Biochemist: The target is a SAV-6107-like HEPN domain-containing protein from Tessaracoccus, or possibly one domain of it.

Target: MATTDPTPRPADRYVHAHRQAEQVALKVISASPRRFRGRHDVWELLGLVAPELGEWASFFGYLSTRVEVAAAGEHAIISAREADDLARDLERFCVDAARRVRRVGERGAS

Starting minibinder: SLEELRRSFRRFLRRMRRAFEDDVRSAEQLRRAARRTGSPAAARAERRILERIRSAPDIPGEAFRRHIEELLQ

Predicted structure:
């Protein structure tokens, strides 16, 4: 509320949505009993611990380069449509991720 | 159900295709900006996007890469 910008740029909304997806992915990974050695990309890990989220992992992983380019200052490459679409995809991802975390709490069956 | 899985996969493919098309558009935008302004940053950004297009992620592995290659034809 402290900002005076009436409309966040599409690029800013897009980068924010992707960062939120990363945080959700980290929560799913942290909830898993599996351990991994060494350094791993978050989307690779998500696909390993939660194969049913593998399509999401592929999608958000693919976007990482666009996100980095936009965050580095090339704001014009992200359209309002792209930002809106990613926000909707994030909502769907959150639902699916939450379902996975609940299943792990119930011993991950089914 | 099988139908729900098919719908989910179609949505996934649609998302991936759109992301790829957006990358192609972005590379063209960045190329034009770099030529117009001489900006080294725009040129580097273009190169990164082009490298991404050419090296499409292997997640979920070989099948996904093959599908992206089909879309490029």
């Amino acid at each position: 509320m402290a900002t005076t910008d009436p409309t966040p740029r599409p690029a800013d909304r897009y980068v924010h949505a992707h960062r939120q997806a990363e945080q959700v992915a980290l929560k799913v990974i942290s909830a898993s009993p599996r351990r991994f050695r060494g350094r791993h990309d978050v989307w690779e890990l998500l696909g390993l611990v939660a194969p049913e989220l593998g399509e999401w992992a592929s999608f958000f992983g693919y976007l990482s380069t666009r996100v980095e380019v936009a965050a580095a200052g090339e704001h014009a490459i992200i359209s309002a449509r792209e930002a809106d679409d990613l926000a909707r995809d994030l909502e769907r991802f959150c639902v699916d991720a939450a379902r996975r975390v609940r299943r792990v709490g119930e011993r991950g069956a089914s | 159900s099988l139908e729900e899985l098919r719908r989910s996969f179609r949505r996934f493919l649609r998302r991936m295709r759109r992301a790829f098309e957006d990358d192609v558009r972005s590379a063209e935008q960045l190329r034009r900006a770099a030529r117009r302004t001489g900006s080294p940053a725009a040129a580097r950004a273009e190169r990164r996007i082009l490298e991404r297009i050419r090296s499409a992620p292997d997640i979920p592995g070989e099948a996904f890469r093959r599908h992206i290659e089909e879309l490029l034809q």

Where does the binder sit?

Structural biologist: On a mostly helical surface, where the target's Phe59, Tyr62 and Val69 lie among charged residues. All the structures and outcomes here are computed predictions, plausible but unmeasured.

Biochemist: The first variant changes the binder's aspartate 22 to histidine and arginine 52 to lysine. Asp22, in helix 1, meets the target's Arg66, Arg81 and Glu82; Arg52, in helix 2, meets its Tyr62 and Thr65. Your verdict?

Structural biologist: Favourable: predicted binding rises, and this becomes the working design. His22 gives up a salt bridge to Arg81 but hydrogen-bonds to Glu82, while Lys52 keeps arginine's contacts. Relieving repulsion with Glu82 may help, though neither substitution is isolated.

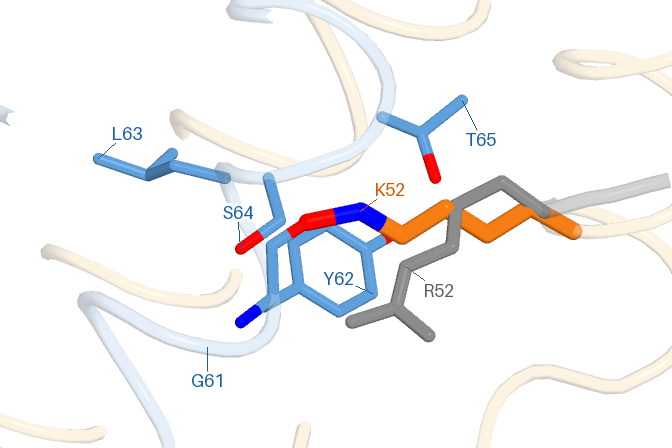
Arginine 52 to lysine (old side chain gray, new orange) beside the target's Tyr62 and Thr65 (blue). The close-ups each come from a single predicted structure, whose polar contacts are dashed; the text counts only contacts that most of the models share.

Biochemist: Take phenylalanine 9 to tyrosine and lysine 52 to asparagine. Phe9 grazes the target's Glu55; Lys52 hydrogen-bonds to its Tyr62 backbone. Which design binds more tightly?

Structural biologist: Neither, in the model, so the working design stays. Tyr9 remains peripheral. Asn52 keeps the hydrogen bond and adds one to Thr65, suggesting that positive charge is dispensable here.

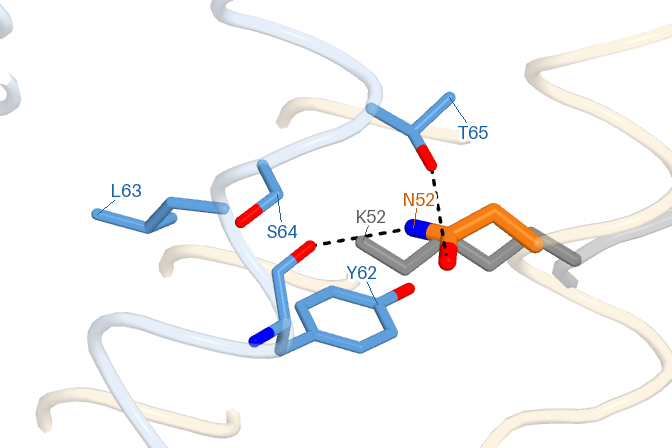
Lysine 52 to asparagine beside the target's Tyr62 and Thr65.

Biochemist: Would phenylalanine 20 to tyrosine and lysine 52 to leucine strengthen the grip? Both original residues meet the target's Tyr62, Phe20 only faintly.

Structural biologist: No, the predicted grip weakens greatly. Leu52 still packs, but its side chain cannot hydrogen-bond. Tyr20 stays marginal, yet either substitution could be responsible.

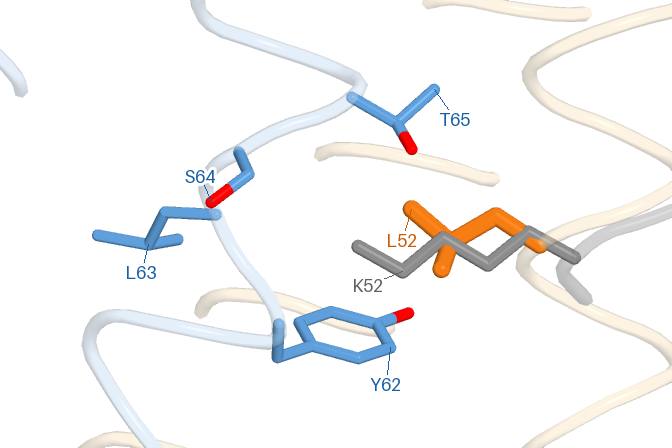
Lysine 52 to leucine beside the target's Tyr62 and Thr65.

Biochemist: Now phenylalanine 20 to tyrosine comes with serine 26 to glutamate. Ser26 hydrogen-bonds to the target's Arg66 and touches its Ile77. Does that favour binding?

Structural biologist: It strongly disfavours predicted binding, leaving no reliable placement. Glutamate may be too long for serine's spot, although Tyr20 is now common to two large losses.

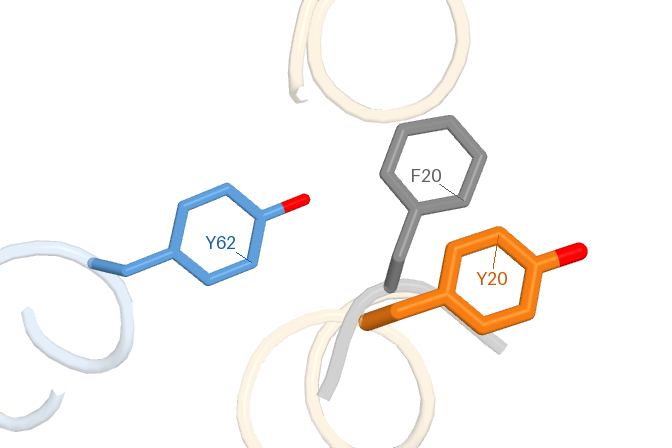
Phenylalanine 20 to tyrosine near the target's Tyr62, overlaid on the earlier pose.

Biochemist: In helix 1, Phe12 rests on the target's Glu55 and Ser58, and Arg15 on its Trp56 and Phe59. Do phenylalanine 12 to asparagine and arginine 15 to methionine gain or lose affinity?

Structural biologist: They lose a great deal of predicted affinity. Met15 still meets both rings, but Asn12 no longer reaches Ser58. Losing phenylalanine's broad surface, or arginine's attraction to aromatic rings, could explain it.

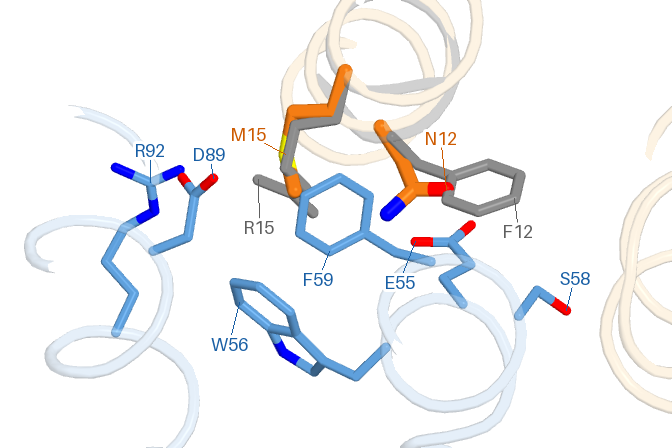
Phenylalanine 12 to asparagine and arginine 15 to methionine near the target's Glu55, Trp56, Ser58 and Phe59.

Biochemist: How do you judge alanine 19 to serine, aspartate 23 to glutamate, glutamine 29 to glutamate and isoleucine 59 to valine? Ala19 and Asp23 meet the target's Tyr62, Asp23 also its Arg66, and Gln29 its Ala76 backbone. The binder's Ile59 has no steady partner.

Structural biologist: Very unfavourable in the prediction, with no dependable pose. Lengthening Asp23 might disrupt its hydrogen bond to Tyr62, but four substitutions obscure the cause.

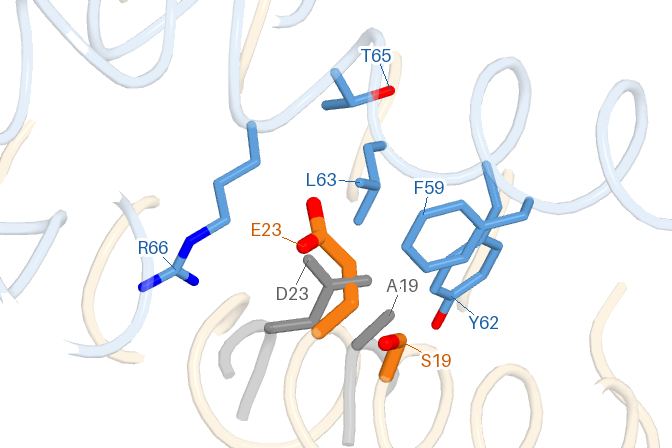
Alanine 19 to serine and aspartate 23 to glutamate near the target's Tyr62 and Arg66.

Biochemist: Compare isoleucine 49 to asparagine plus lysine 52 to methionine with the working design. In helix 2, Ile49 covers the target's Val69, and Lys52 its Tyr62 and Thr65.

Structural biologist: The working design is predicted to bind far more tightly; the variant has no trustworthy pose. Asparagine probably suits greasy Val69 poorly, and methionine lacks lysine's polar tip.

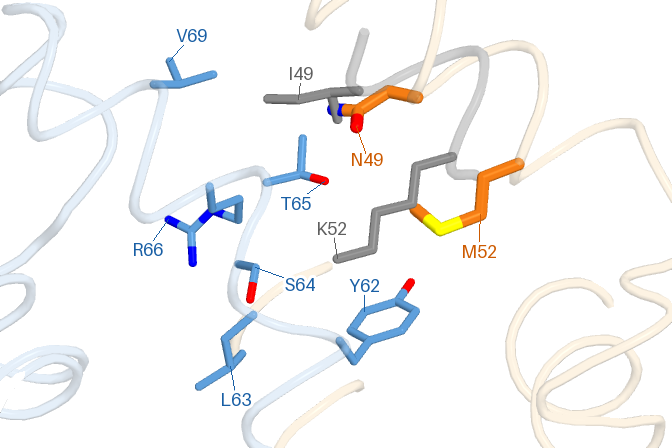
Isoleucine 49 to asparagine and lysine 52 to methionine near the target's Tyr62 and Val69, overlaid on the earlier pose.

Biochemist: Would methionine 16 to threonine and glutamine 29 to leucine tighten the hold? Met16 lies against the target's Ser58, Phe59 and Tyr62; Gln29 hydrogen-bonds to its Ala76 backbone.

Structural biologist: No, the modelled hold is much weaker. Thr16 makes no lasting contact, probably being too short to reach the rings, and Leu29 merely brushes Ala76 and Ile77.

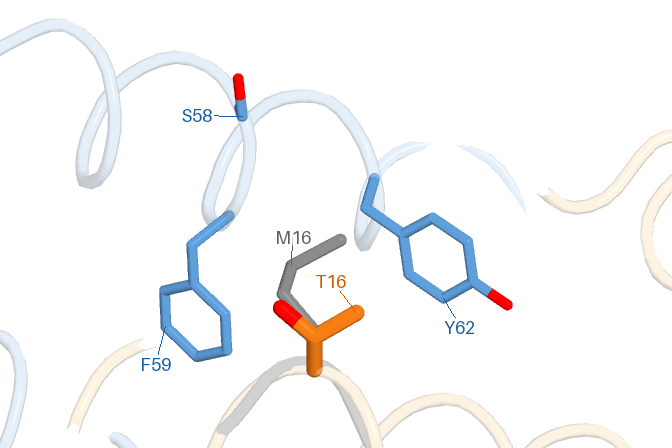
Methionine 16 to threonine near the target's Ser58, Phe59 and Tyr62.

Biochemist: Do histidine 22 to tyrosine and arginine 25 to tryptophan help or hinder? His22 meets the target's Arg66 and Glu82, while Arg25 has no regular partner.

Structural biologist: They hinder predicted binding. Tyr22 trades the hydrogen bond to Glu82 for one to the target's Asp85, and Trp25 finds no partner. These contacts don't readily explain the decline.

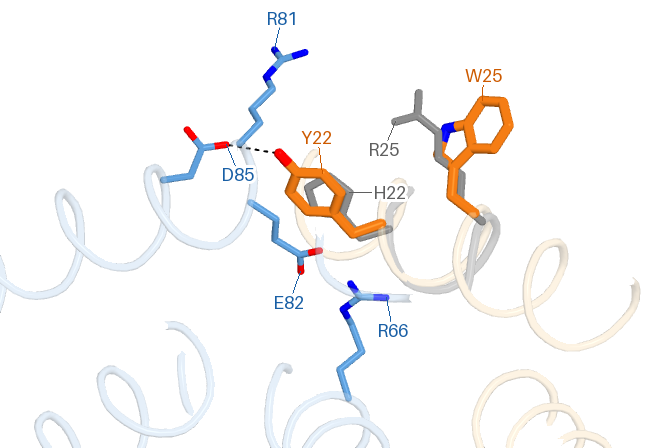
Histidine 22 to tyrosine and arginine 25 to tryptophan near the target's Arg66, Arg81, Glu82 and Asp85.

Biochemist: Next are alanine 19 to glutamine, phenylalanine 20 to alanine, histidine 22 to aspartate and histidine 67 to arginine. Ala19 and, faintly, Phe20 touch the target's Tyr62, His22 bonds to its Glu82, and His67, in helix 3, has no steady contact. Gain or loss?

Structural biologist: Neither: predicted affinity holds, and the working design stays. Gln19 adds a hydrogen bond to the target's Leu63 backbone, while the binder's Asp23 loses its bond to Tyr62. Asp22 regains both the Arg81 salt bridge and the Glu82 repulsion. Gains and losses may cancel.

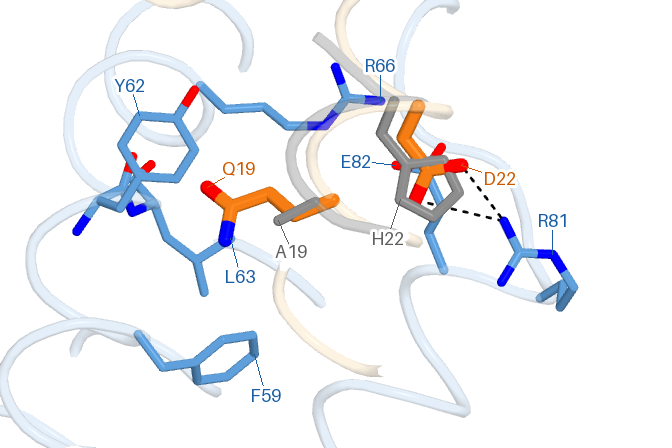
Alanine 19 to glutamine and histidine 22 to aspartate near the target's Tyr62, Leu63, Arg81 and Glu82.

Biochemist: What verdict for serine 8 to glycine, phenylalanine 12 to isoleucine, leucine 30 to methionine and alanine 42 to isoleucine? Ser8 and Phe12 meet the target's Glu55; Leu30 lies on its Glu74 and Ile77, and Ala42 skims Glu74.

Structural biologist: Strongly unfavourable, the model says, with no convincing placement. Both ends of the interface change, and glycine may loosen helix 1, so the cause is unclear.

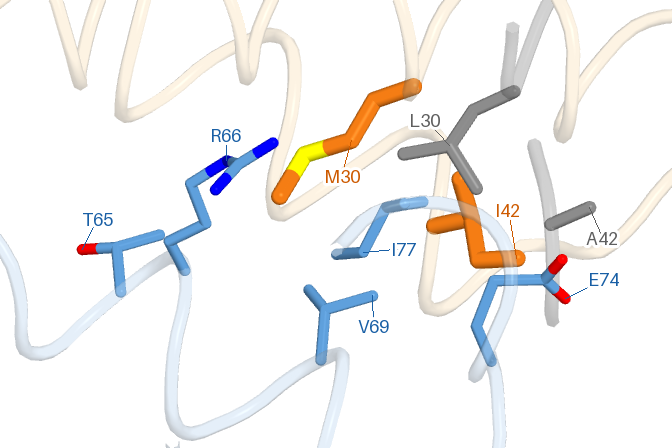
Leucine 30 to methionine and alanine 42 to isoleucine near the target's Glu74 and Ile77.

Biochemist: Arg48 pairs with the target's Glu68, and Ile49 with its Val69. With arginine 48 to serine and isoleucine 49 to lysine, which design binds better?

Structural biologist: The working design, by a wide predicted margin. The variant's position is uncertain. It removes a salt bridge and, perhaps more importantly, puts a charge where Val69 had a nonpolar partner.

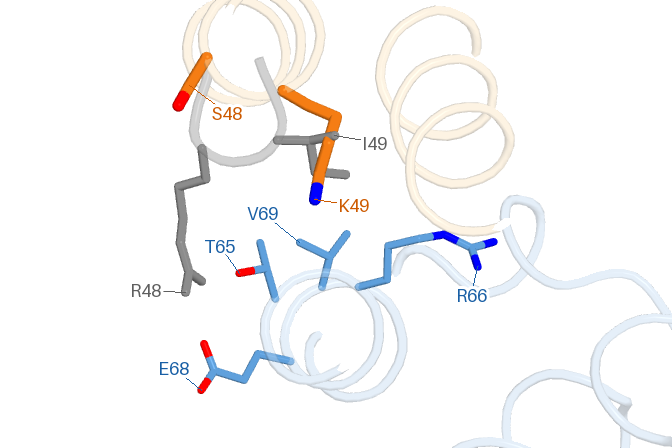
Arginine 48 to serine and isoleucine 49 to lysine near the target's Glu68 and Val69, overlaid on the earlier pose.

Biochemist: Would serine 26 to proline and isoleucine 49 to valine improve the grip? Ser26 meets the target's Arg66 and Ile77, and Ile49 its Val69.

Structural biologist: No, predicted binding falls sharply, without a credible pose. Proline lacks serine's hydroxyl and probably distorts helix 1, so valine's own effect is unknown.

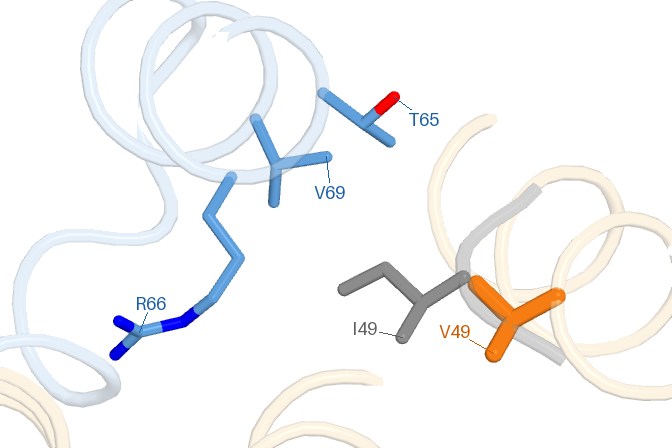
Isoleucine 49 to valine near the target's Val69, overlaid on the earlier pose.

Biochemist: Ser8 hydrogen-bonds to the target's Glu55, and Ala45 sits against its Val69. Is binding favoured by serine 8 to lysine and alanine 45 to isoleucine?

Structural biologist: It is heavily disfavoured in the model. Lys8 scarcely reaches Glu55. Ile45 touches Val69, but the binder's Ile49 loses that contact and its Leu30 leaves the target's Ile77, as though the added bulk wedges the surfaces apart.

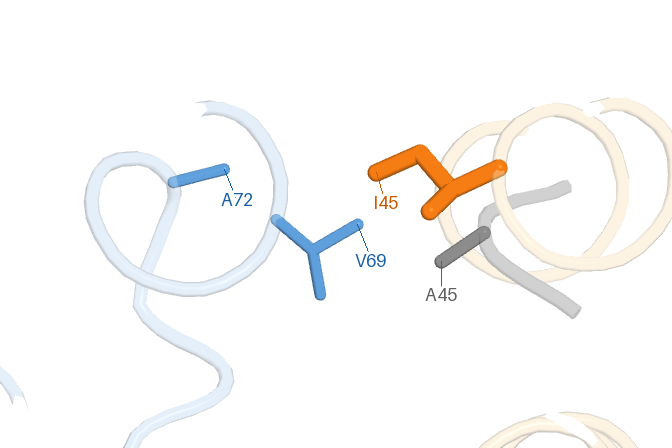
Alanine 45 to isoleucine beside the target's Val69 and Ala72.

Biochemist: Consider phenylalanine 20 to leucine, histidine 22 to arginine, alanine 41 to glycine and arginine 48 to leucine. Phe20 and Ala41 graze the target's Tyr62 and Glu74 respectively; His22 bonds to its Glu82, and Arg48 to its Glu68. Is affinity gained or lost?

Structural biologist: Predicted affinity is gained, making this the working design. Arg22 forms a salt bridge with the target's Asp85, Leu48 exchanges its predecessor's salt bridge for packing on the target's Val69, and Leu20 and Gly41 stay marginal. Charge pairing and nonpolar cover may both contribute.

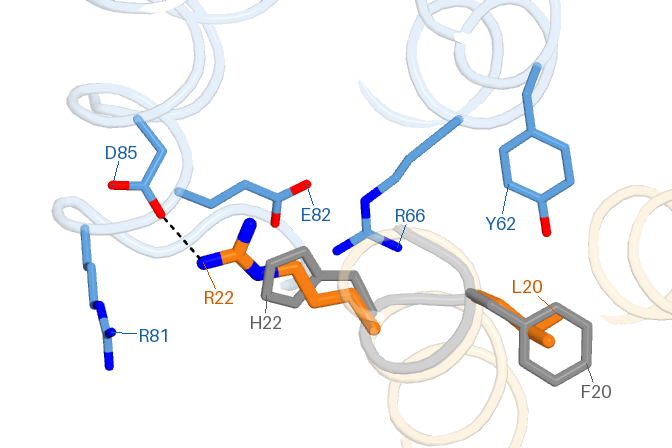
Histidine 22 to arginine and phenylalanine 20 to leucine near the target's Tyr62, Glu82 and Asp85.

Biochemist: And leucine 2 to arginine with glutamate 62 to alanine? Neither binder residue, in helices 1 and 3, steadily touches the target.

Structural biologist: Neutral: predicted binding is flat, presumably because neither replacement engages the target either. The working design stays.

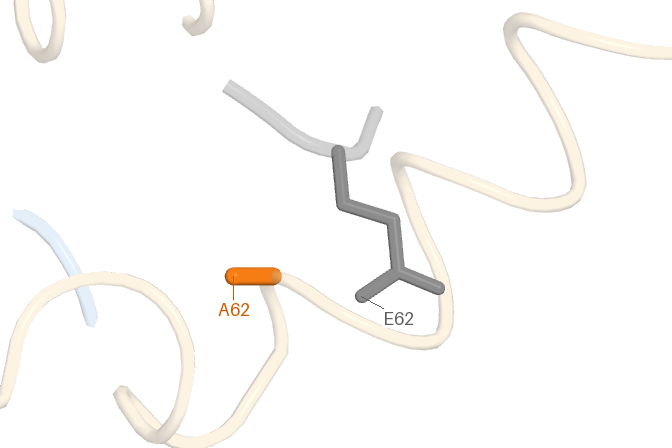
Glutamate 62 to alanine, with the old binder overlaid on the new pose and no target residue close enough to show.

Biochemist: Which design is best overall?

Structural biologist: The one carrying Leu20, Arg22, Gly41, Leu48 and Lys52. It has a confidently modelled interface and is predicted to outperform the start.

Final binder: SLEELRRSFRRFLRRMRRALERDVRSAEQLRRAARRTGSPGAARAERLILEKIRSAPDIPGEAFRRHIEELLQ

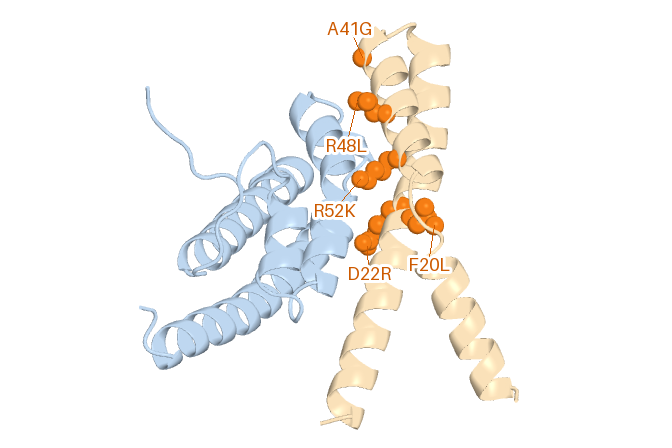
The final complex, with the target pale blue, the binder pale orange and side chains differing from the start as orange spheres.

Biochemist: So what does this target want?

Structural biologist: The predictions favour Phe12, Arg15 and Met16 covering the target's stretch from Glu55 to Tyr62, and a nonpolar cluster of small Ala45, Leu48 and Ile49 around its Val69. Polar residues complete the interface: Ser8 at the target's Glu55, Arg22 at its Glu82 and Asp85, Asp23 and Ser26 at its Arg66, and Gln29 at its Ala76 backbone. Binder position 52 seems to prefer lysine or asparagine, although the final model shows Lys52 only packing.

They argue against shortening binder positions 12 and 16, tyrosine at 20, glutamate or proline at 26, bulk at 45 and polar side chains at 49. Every substitution comes in combination, so each preference remains an inference.